Scientist: The target is an ATPase from Rhizobium: MSKTDLEVSLPSDREISMARSFDAPREMIFKAYTTPELLKRWLVPFDSELGVCEIDLRVDGKLRLVWRMEGQPDLGLTSIFKEIVPPERLVATEIFDGGAESLSTLTFEERGGRTVMTNTIFYDSRETRDFVLKTGMSAGVSDAYDKLETLLATMPAA

The starting nanobody, numbered sequentially along its chain, is: EVQLVESGGGLVQAGGSLRLSCAASGRTIDDYPVGWFRQAPGKERTFVARIFALDDSTYYADSVKGRFTISRDNAKNTVYLQMNSLKPEDTAIYYCAASDGFGGKLFYGYWGQGTQVTVSS

Predicted complex (target, then binder):
């Protein structure tokens, strides 16, 4: 089975864009992102688990995630949806607890029976964007997307 | 997946030195921030030192500044902790961990099994 690598690009000095191709229709991937029971199975880097996974999928609705991992403090994220266009687009703010706000634009584009999922994140400053790069975010996103690929392979075709 | 194995612990007299190693396999460690943590008997795990990805900038807990040095050798896929001027209060199990910056926050998801350091007075 061939693997598709995560493509990372810097469209501006305040952005990081991450793209990956998946062997699934975009409706299936959109469902995996927006259904708490599915999100818990793939958006869990390493040996973490989501102890809180709440999604109010509407404009101005709140997404609240809390990751737990034994031996360290919980990591929390709060997002507010700004735009929801199923099955092609989600725009939301993202605030990790104690951190600055960023804006995530997530798109799903079908190409030749596969879907390219692109997440472009806009940061409050170049300094924040550069710091995120050195935290190894792209490696963590790649790990999560490997789990998403495995999950998608187990789901019935939509 | 990254697997981490610590080595280099042991028994040492106060004032002595040890060098801990954190060897990585499965992936190249230079894409990850790597931290050292320690857990003394009956205490919670605490931060010791970190080296960031890309620029190899470092950060130390106040209790070890000037005595401990973290470094990375990418050719050997290994991170080191040089511990000098050891004190009995440095006695602990030392763990290395790799963070990915999921969401741009440090979140240590790959952990070694730990290596014991015992400093006798």
């Amino acid at each position: 089975m061939s693997k598709t690598d995560l493509e990372v690009s810097l469209p501006s000095d305040r952005e990081i864009s991450m793209a990956r191709s998946f062997d699934a229709p975009r409706e299936m991937i959109f469902k995996a992102y927006t259904t708490p029971e599915l999100l818990k199975r793939w958006l869990v880097p390493f040996d973490s688990e989501l102890g809180v996974c709440e999604i109010d999928l509407r404009v101005d609705g709140k997404l609240r995630l809390v990751w737990r991992m034994e031996g360290q403090p919980d990591l929390g994220l709060t997002s507010i949806f700004k735009e929801i266009v199923p099955p092609e687009r989600l725009v939301a703010t993202e605030i990790f607890d104690g951190g600055a706000e960023s804006l995530s634009t997530l798109t799903f584009e079908e190409r030749g029976g596969r879907t390219v999922m692109t997440n472009t994140i806009f940061y409050d400053s170049r300094e924040t964007r550069d710091f995120v790069l050195k935290t190894g975010m792209s490696a963590g996103v790649s790990d999560a997307y490997d789990k998403l690929e495995t999950l998608l392979a187990t789901m019935p075709a939509a | 997946e990254v697997q981490l194995v610590e080595s280099g612990g042991g028994l040492v007299q106060a004032g002595g030195s040890l060098r801990l190693s954190c060897a990585a396999s499965g992936r190249t460690i230079d894409d990850y921030p790597v931290g050292w943590f320690r857990q003394a008997p009956g205490k919670e795990r605490t931060f010791v030192a970190r080296i960031f990805a890309l620029d190899d900038s470092t950060y130390y807990a106040d209790s070890v500044k000037g005595r401990f040095t973290i470094s990375r050798d990418n050719a050997k896929n290994t991170v080191y902790l040089q511990m000098n001027s050891l004190k009995p209060e440095d006695t602990a199990i030392y763990y290395c961990a790799a963070s990915d910056g999921f969401g741009g926050k440090l979140f240590y998801g790959y952990w070694g099994q730990g290596t014991q350091v015992t400093v006798s007075s």

Colleague: Every structure here, and every verdict on whether binding rises, falls or holds, is computed rather than measured.

Scientist: The first mutation is L106Y, in the binder's CDR3, where Leu106 rests against the target's Thr135. Is binding up, down or flat?

Colleague: Predicted far down. No reliable pose emerges, perhaps because tyrosine is too bulky there.

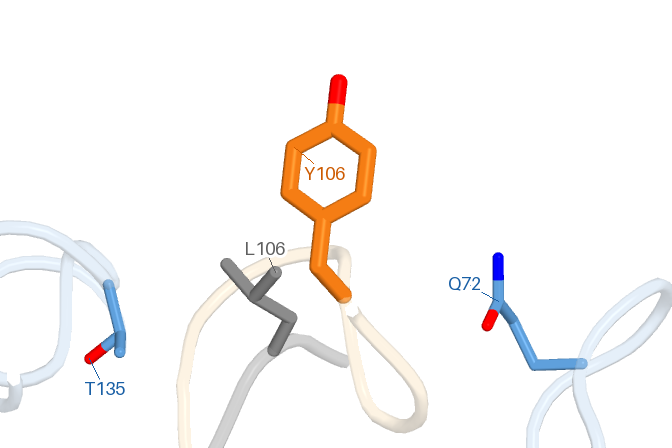
L106Y near Gln72 and Thr135, with the old side chain gray, the new one orange and target residues blue, as in all close-ups. Dashes in these pictures mark polar contacts in a single prediction; some don't hold up in repeat predictions, and the text doesn't count them.

Scientist: CDR3's Tyr108 makes a backbone hydrogen bond to the target's Gln72. Could Y108H cost some grip?

Colleague: Yes, the predicted grip loosens. The pose becomes uncertain, and since histidine keeps the same backbone, that bond alone doesn't explain why.

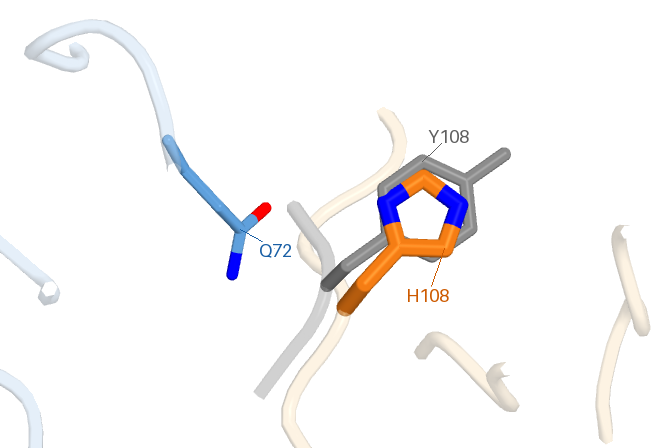
Y108H near the target's Gln72.

Scientist: In CDR3, Gly101 pairs backbones with the target's Thr135, Phe102 contacts Leu43, Pro45, Trp67 and Val141, and Phe107 contacts Ser48, Trp67, Met69, Gln72 and Leu75. Would G101V, F102Y and F107S together help or hurt?

Colleague: Hurt badly, the prediction says, leaving no dependable pose. Disturbed hydrophobic packing is plausible, but no single mutation can be blamed.

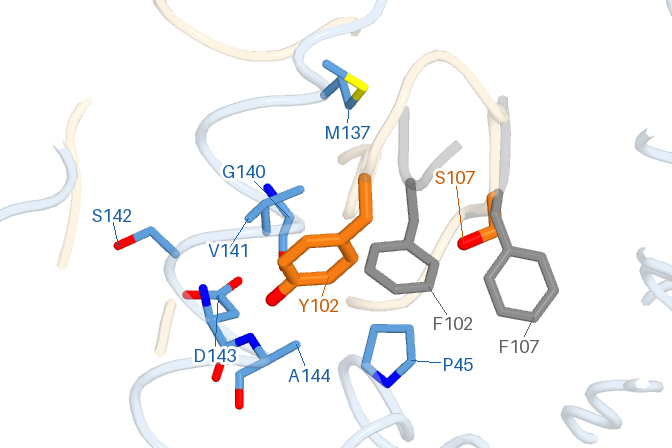
F102Y and F107S laid onto the earlier pose, near the target's Pro45, Met137 and Val141.

Scientist: CDR3's Tyr110 lies against the target's Phe46. Would ordering Y110W give me a better binder?

Colleague: Yes, a better one is predicted, and it becomes the running best. Trp110 still meets Phe46, probably offering it a broader aromatic face.

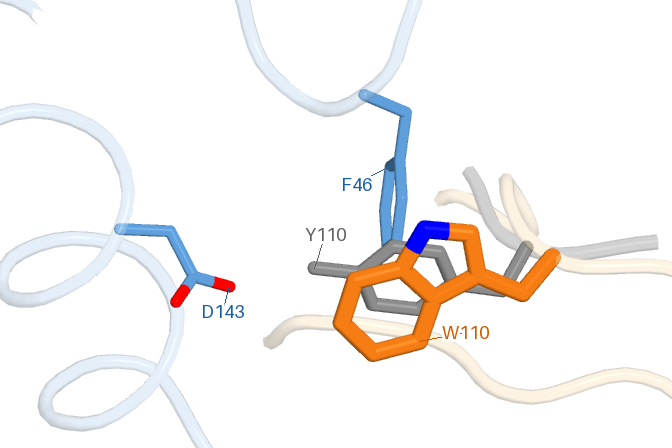
Y110W near the target's Phe46 and Asp143.

Scientist: In that design, Phe102 touches the target's Pro45, Trp67 and Leu75. If we swap in F102W, does it hold differently?

Colleague: Yes, it's modelled to hold better, so we keep it. Trp102 retains those neighbours and reaches Leu43 and Ala144, apparently filling this hydrophobic patch more fully.

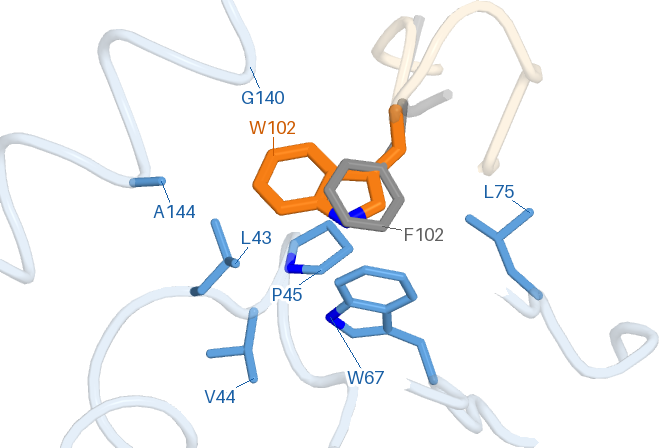
F102W among the target's Leu43, Pro45, Trp67, Leu75 and Ala144.

Scientist: CDR2's Ser57 hydrogen-bonds to the target's Lys134. Does binding rise after S57V?

Colleague: No, computed binding falls sharply. Valine only grazes Lys134, and the binder's Tyr32 loses a hydrogen bond to the target's Asp143. The lysine likely needs serine's hydroxyl as a partner.

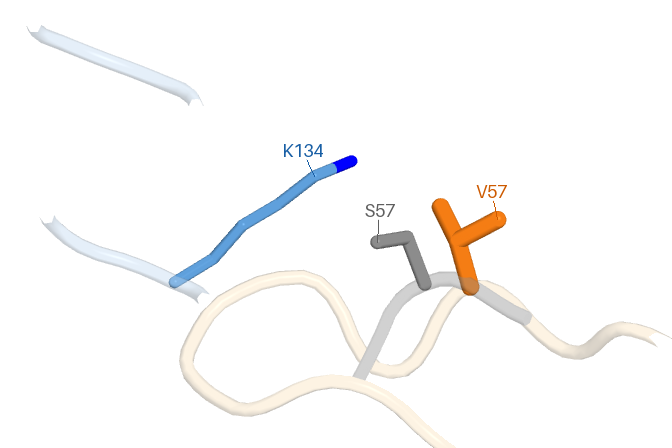
S57V beside the target's Lys134.

Scientist: CDR1's Asp31 just brushes the target's Gly136 and Ala139. Up, down or flat for D31Q?

Colleague: Down, by prediction. Glutamine brushes the same residues, so the contacts don't explain it.

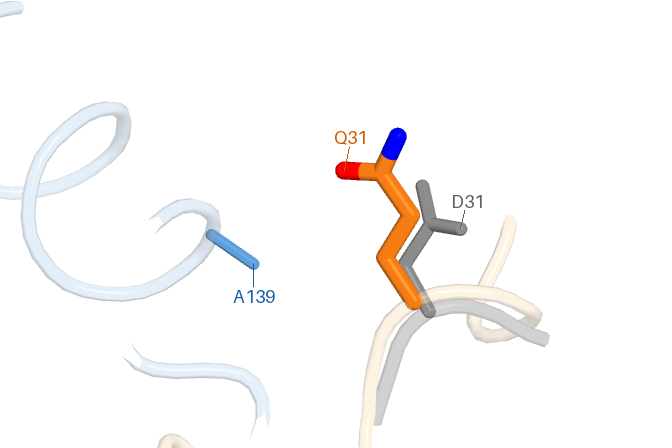
D31Q near the target's Ala139.

Scientist: CDR1's Tyr32 touches the target's Ala139 and bonds to Asp143, while CDR3's Lys105 leans on Leu75 and Trp110 on Phe46. Could Y32F, K105G and W110Y weaken the grip?

Colleague: Yes, the modelled grip loosens greatly, with no trustworthy pose. Undoing the earlier tryptophan gain may contribute, but the effects are inseparable.

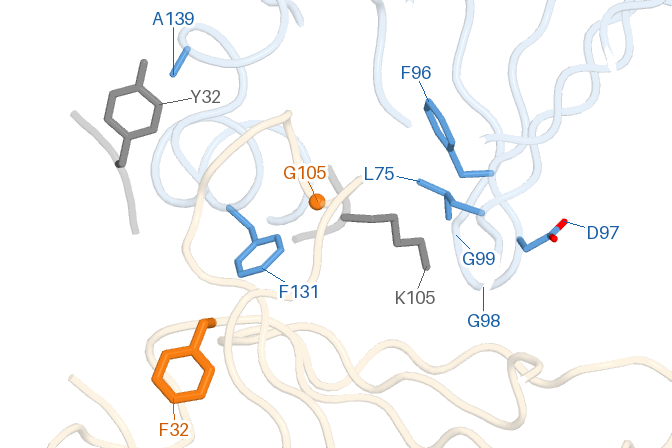
K105G and Y32F, with the target's Leu75, Phe96 and Ala139.

Scientist: Would W110F alone, at that contact with the target's Phe46, help or hurt?

Colleague: It's expected to hurt a lot. Phe110 still meets Phe46, but the pose shifts, separating the binder's Phe107 from Pro45 and breaking Tyr32's bond to Asp143. Tryptophan's size, and possibly its polar NH, seems to steady the arrangement.

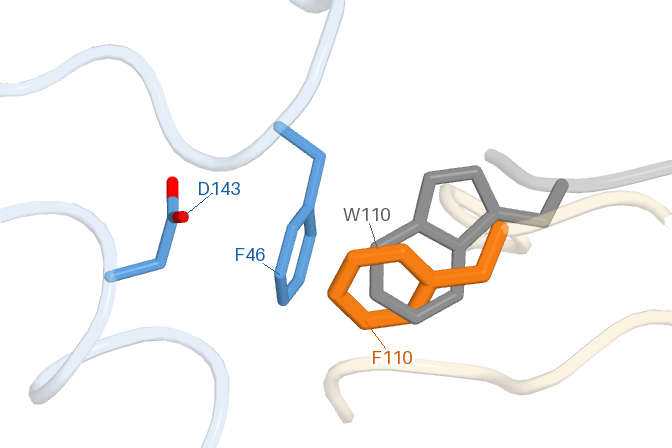
W110F near the target's Phe46 and Asp143.

Scientist: CDR1's Arg27 forms a salt bridge with the target's Asp143. In CDR3, Ala98 grazes Phe46 and Lys105 touches Leu75. Would ordering R27H, A98L and K105L get me a better binder?

Colleague: No, a much worse one is predicted, without a convincing pose. Lost positive charge or added bulk could be responsible.

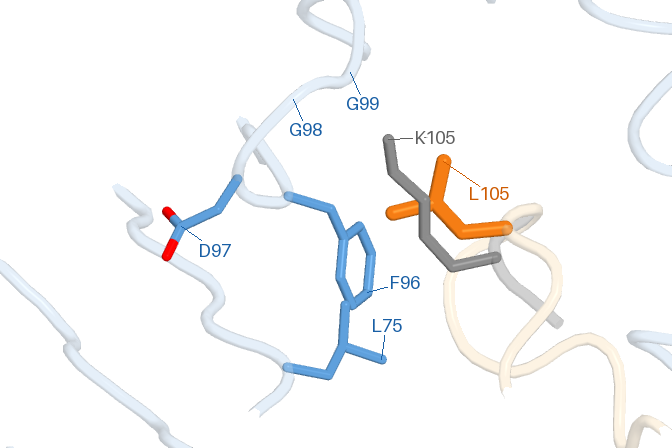
K105L near the target's Leu75, Phe96 and Asp97.

Scientist: Back to Tyr32, against the target's Ala139 and bonded to Asp143. Does the binder hold differently with Y32S?

Colleague: Yes, it loses much of its predicted hold. Serine makes no lasting target contact, presumably being too short to replace the ring.

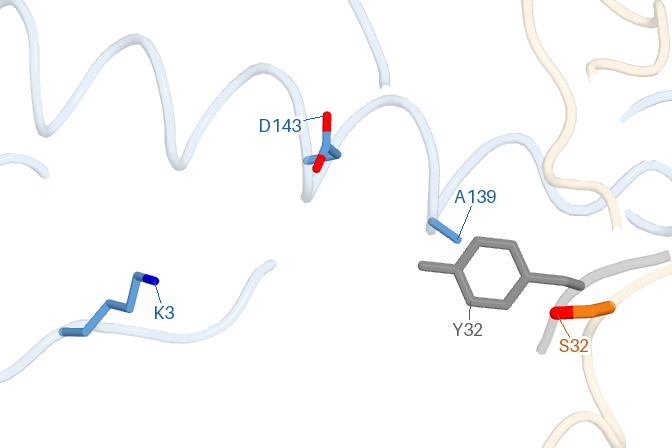
Y32S near the target's Ala139 and Asp143.

Scientist: Arg27 pairs with the target's Asp143, Lys105 touches Leu75, and CDR3's Gly109 skims Phe46 and Met69. Does binding rise after R27S, K105A and G109N?

Colleague: No, it falls steeply in the prediction, and the pose is unresolved. Every variant replacing Lys105 has fared poorly, though always with other mutations present.

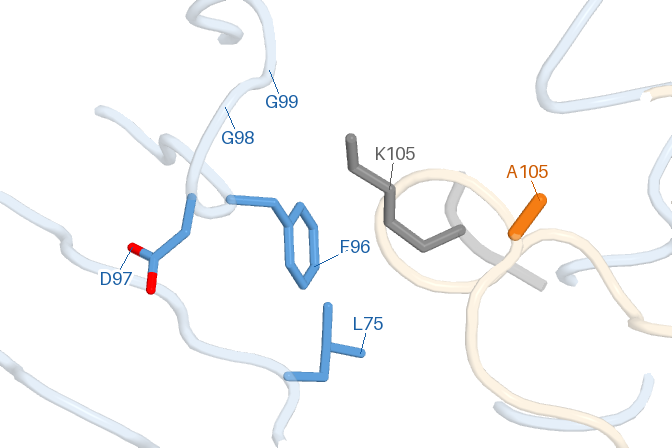
K105A near the target's Leu75, Phe96 and Asp97.

Scientist: Now D31Q, A53V and D100I. Asp31 brushes the target's Gly136 and Ala139. CDR2's Ala53 packs and pairs backbones with Lys134. CDR3's Asp100 touches Phe46 and Gly140, close to the like-charged Asp143. Up, down or flat?

Colleague: Predicted up, and all three join the running best. Gln31 and Val53 keep their predecessors' contacts, while Ile100 meets Phe46 and Met69. The binder's Arg27 and Tyr32 lose their bonds to Asp143. Relieving charge repulsion may outweigh that, but no mutation is isolated here, and D31Q alone was unfavorable.

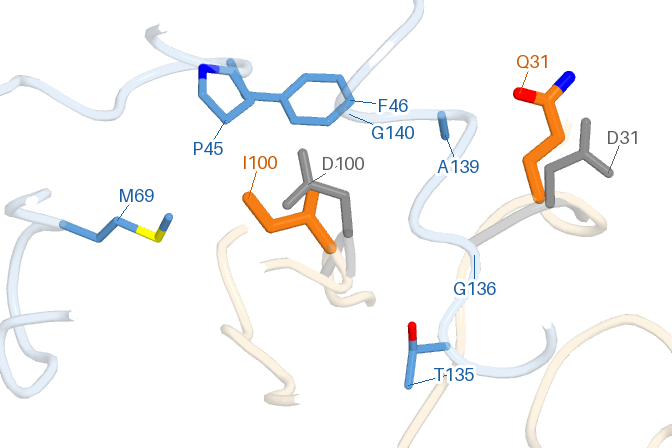
D100I and D31Q, with the target's Phe46, Met69, Gly136 and Ala139.

Scientist: Leu106 still rests on the target's Thr135. Could L106Q cost some grip?

Colleague: No, the computed grip stays about the same, so leucine remains. Glutamine hydrogen-bonds to Thr135's backbone, perhaps trading packing for a polar contact. Unlike tyrosine, it's slender and flexible.

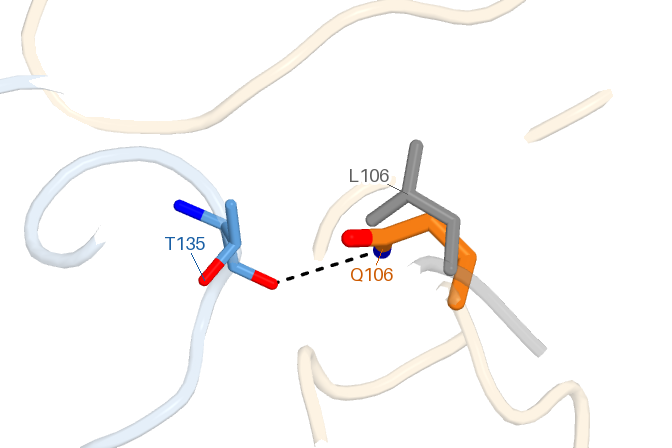
L106Q beside the target's Thr135.

Scientist: CDR1's Pro33 sits against the target's Thr135, CDR2's Asp55 now grazes Lys134, and CDR3's Gly103 skims Leu75 and Phe96. Would P33I, D55A and G103H help or hurt?

Colleague: They're predicted to hurt severely, with no credible pose. Replacing proline and glycine might reshape the loops, but the cause is unclear.

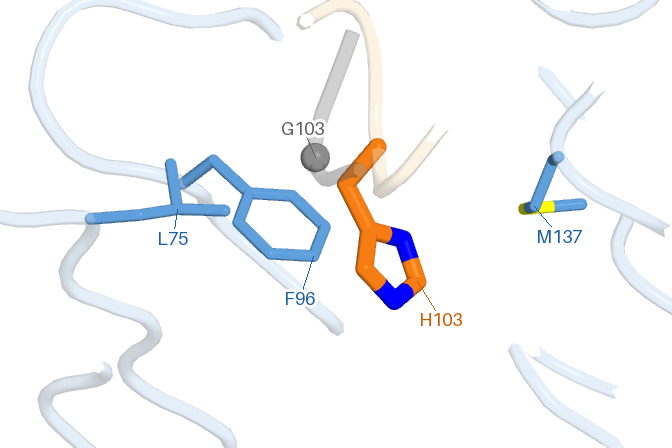
G103H near the target's Leu75, Phe96 and Met137.

Scientist: Ile100 contacts the target's Phe46 and Met69. Would ordering I100Y give me a better binder?

Colleague: Yes, according to the prediction, making it the running best. Tyr100 gives up Met69 and lies against Pro45 and Phe46, which probably suit a flat ring.

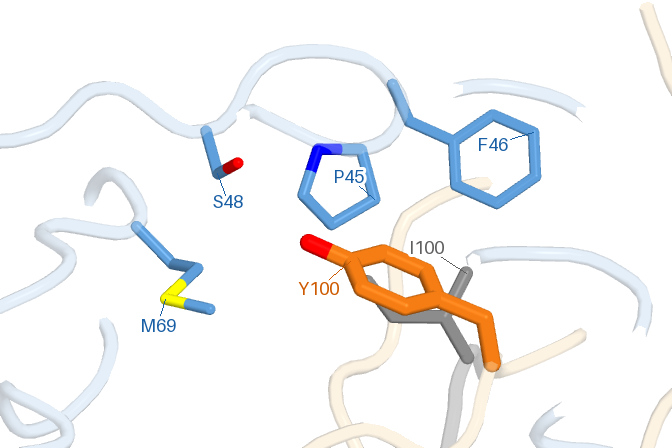
I100Y near the target's Pro45, Phe46 and Met69.

Scientist: Pro33 touches the target's Thr135, Asp55 grazes Lys134, and Tyr100 covers Pro45 and Phe46. With P33L, D55E and Y100S, does the hold change?

Colleague: Yes, the modelled hold is far weaker. Leu33 still touches Thr135, but Glu55 has no stable partner. Ser100 leaves Pro45, touches Phe46 and Ala139, and pairs backbones with Met137. These contacts don't single out a cause.

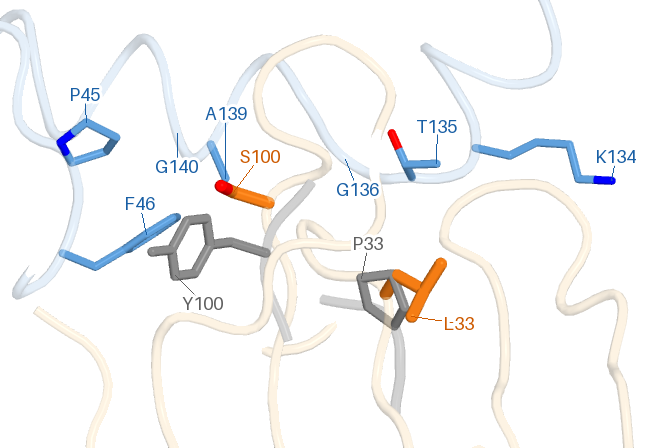
Y100S and P33L, with the target's Pro45, Phe46, Thr135 and Ala139.

Scientist: Does binding rise if Y100T alone replaces that ring on the target's Pro45 and Phe46?

Colleague: No, predicted binding stays roughly flat, and tyrosine is retained. Thr100 touches Phe46 and Gly140 and hydrogen-bonds to the backbones of Gly136 and Gly140, while the binder's Arg27 and Tyr32 regain Asp143. These polar contacts seem to compensate for the ring.

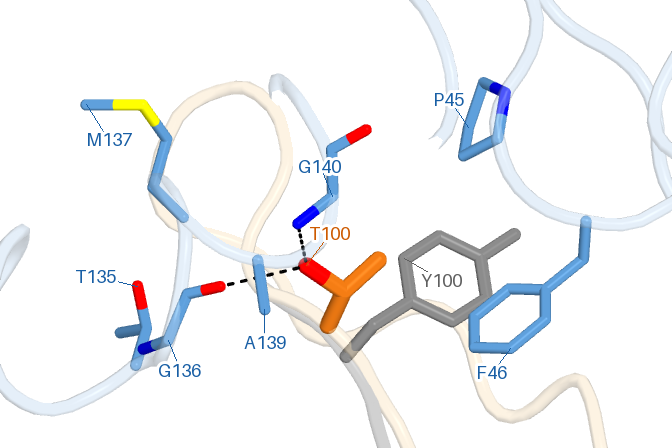
Y100T near the target's Phe46, Gly136 and Gly140.

Scientist: Which design is best overall?

Colleague: The one carrying D31Q, A53V, D100Y, F102W and Y110W, predicted to bind far better than the start, with a confident interface: EVQLVESGGGLVQAGGSLRLSCAASGRTIDQYPVGWFRQAPGKERTFVARIFVLDDSTYYADSVKGRFTISRDNAKNTVYLQMNSLKPEDTAIYYCAASYGWGGKLFYGWWGQGTQVTVSS

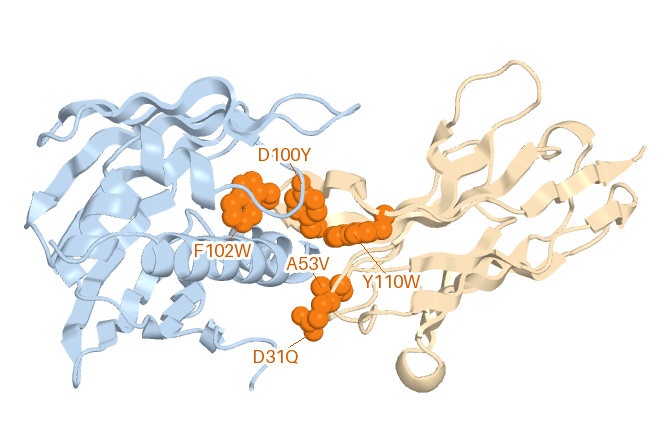
The final complex, with the target pale blue, the binder pale orange and side chains differing from the start as orange spheres.

Scientist: So what does this target want from a binder?

Colleague: The predictions favor large aromatics in CDR3: Trp102 in the target's hydrophobic patch around Leu43, Pro45, Trp67 and Leu75, and Trp110 against Phe46. Binder position 100 does best uncharged, with tyrosine's packing or threonine's hydrogen bonds, and 106 takes leucine or glutamine.

They also favor keeping the binder's Tyr32 against Ala139, Ser57 bonded to Lys134, and Tyr108 by Gln72. The binder's Val53 and Gly101 pair backbones with Lys134 and Thr135, and Phe52, Lys105 and Phe107 add packing, though none was tested alone. They disfavor smaller rings at 102 or 110, tyrosine at 106, serine at 32, histidine at 108, and losing the hydroxyl at 57.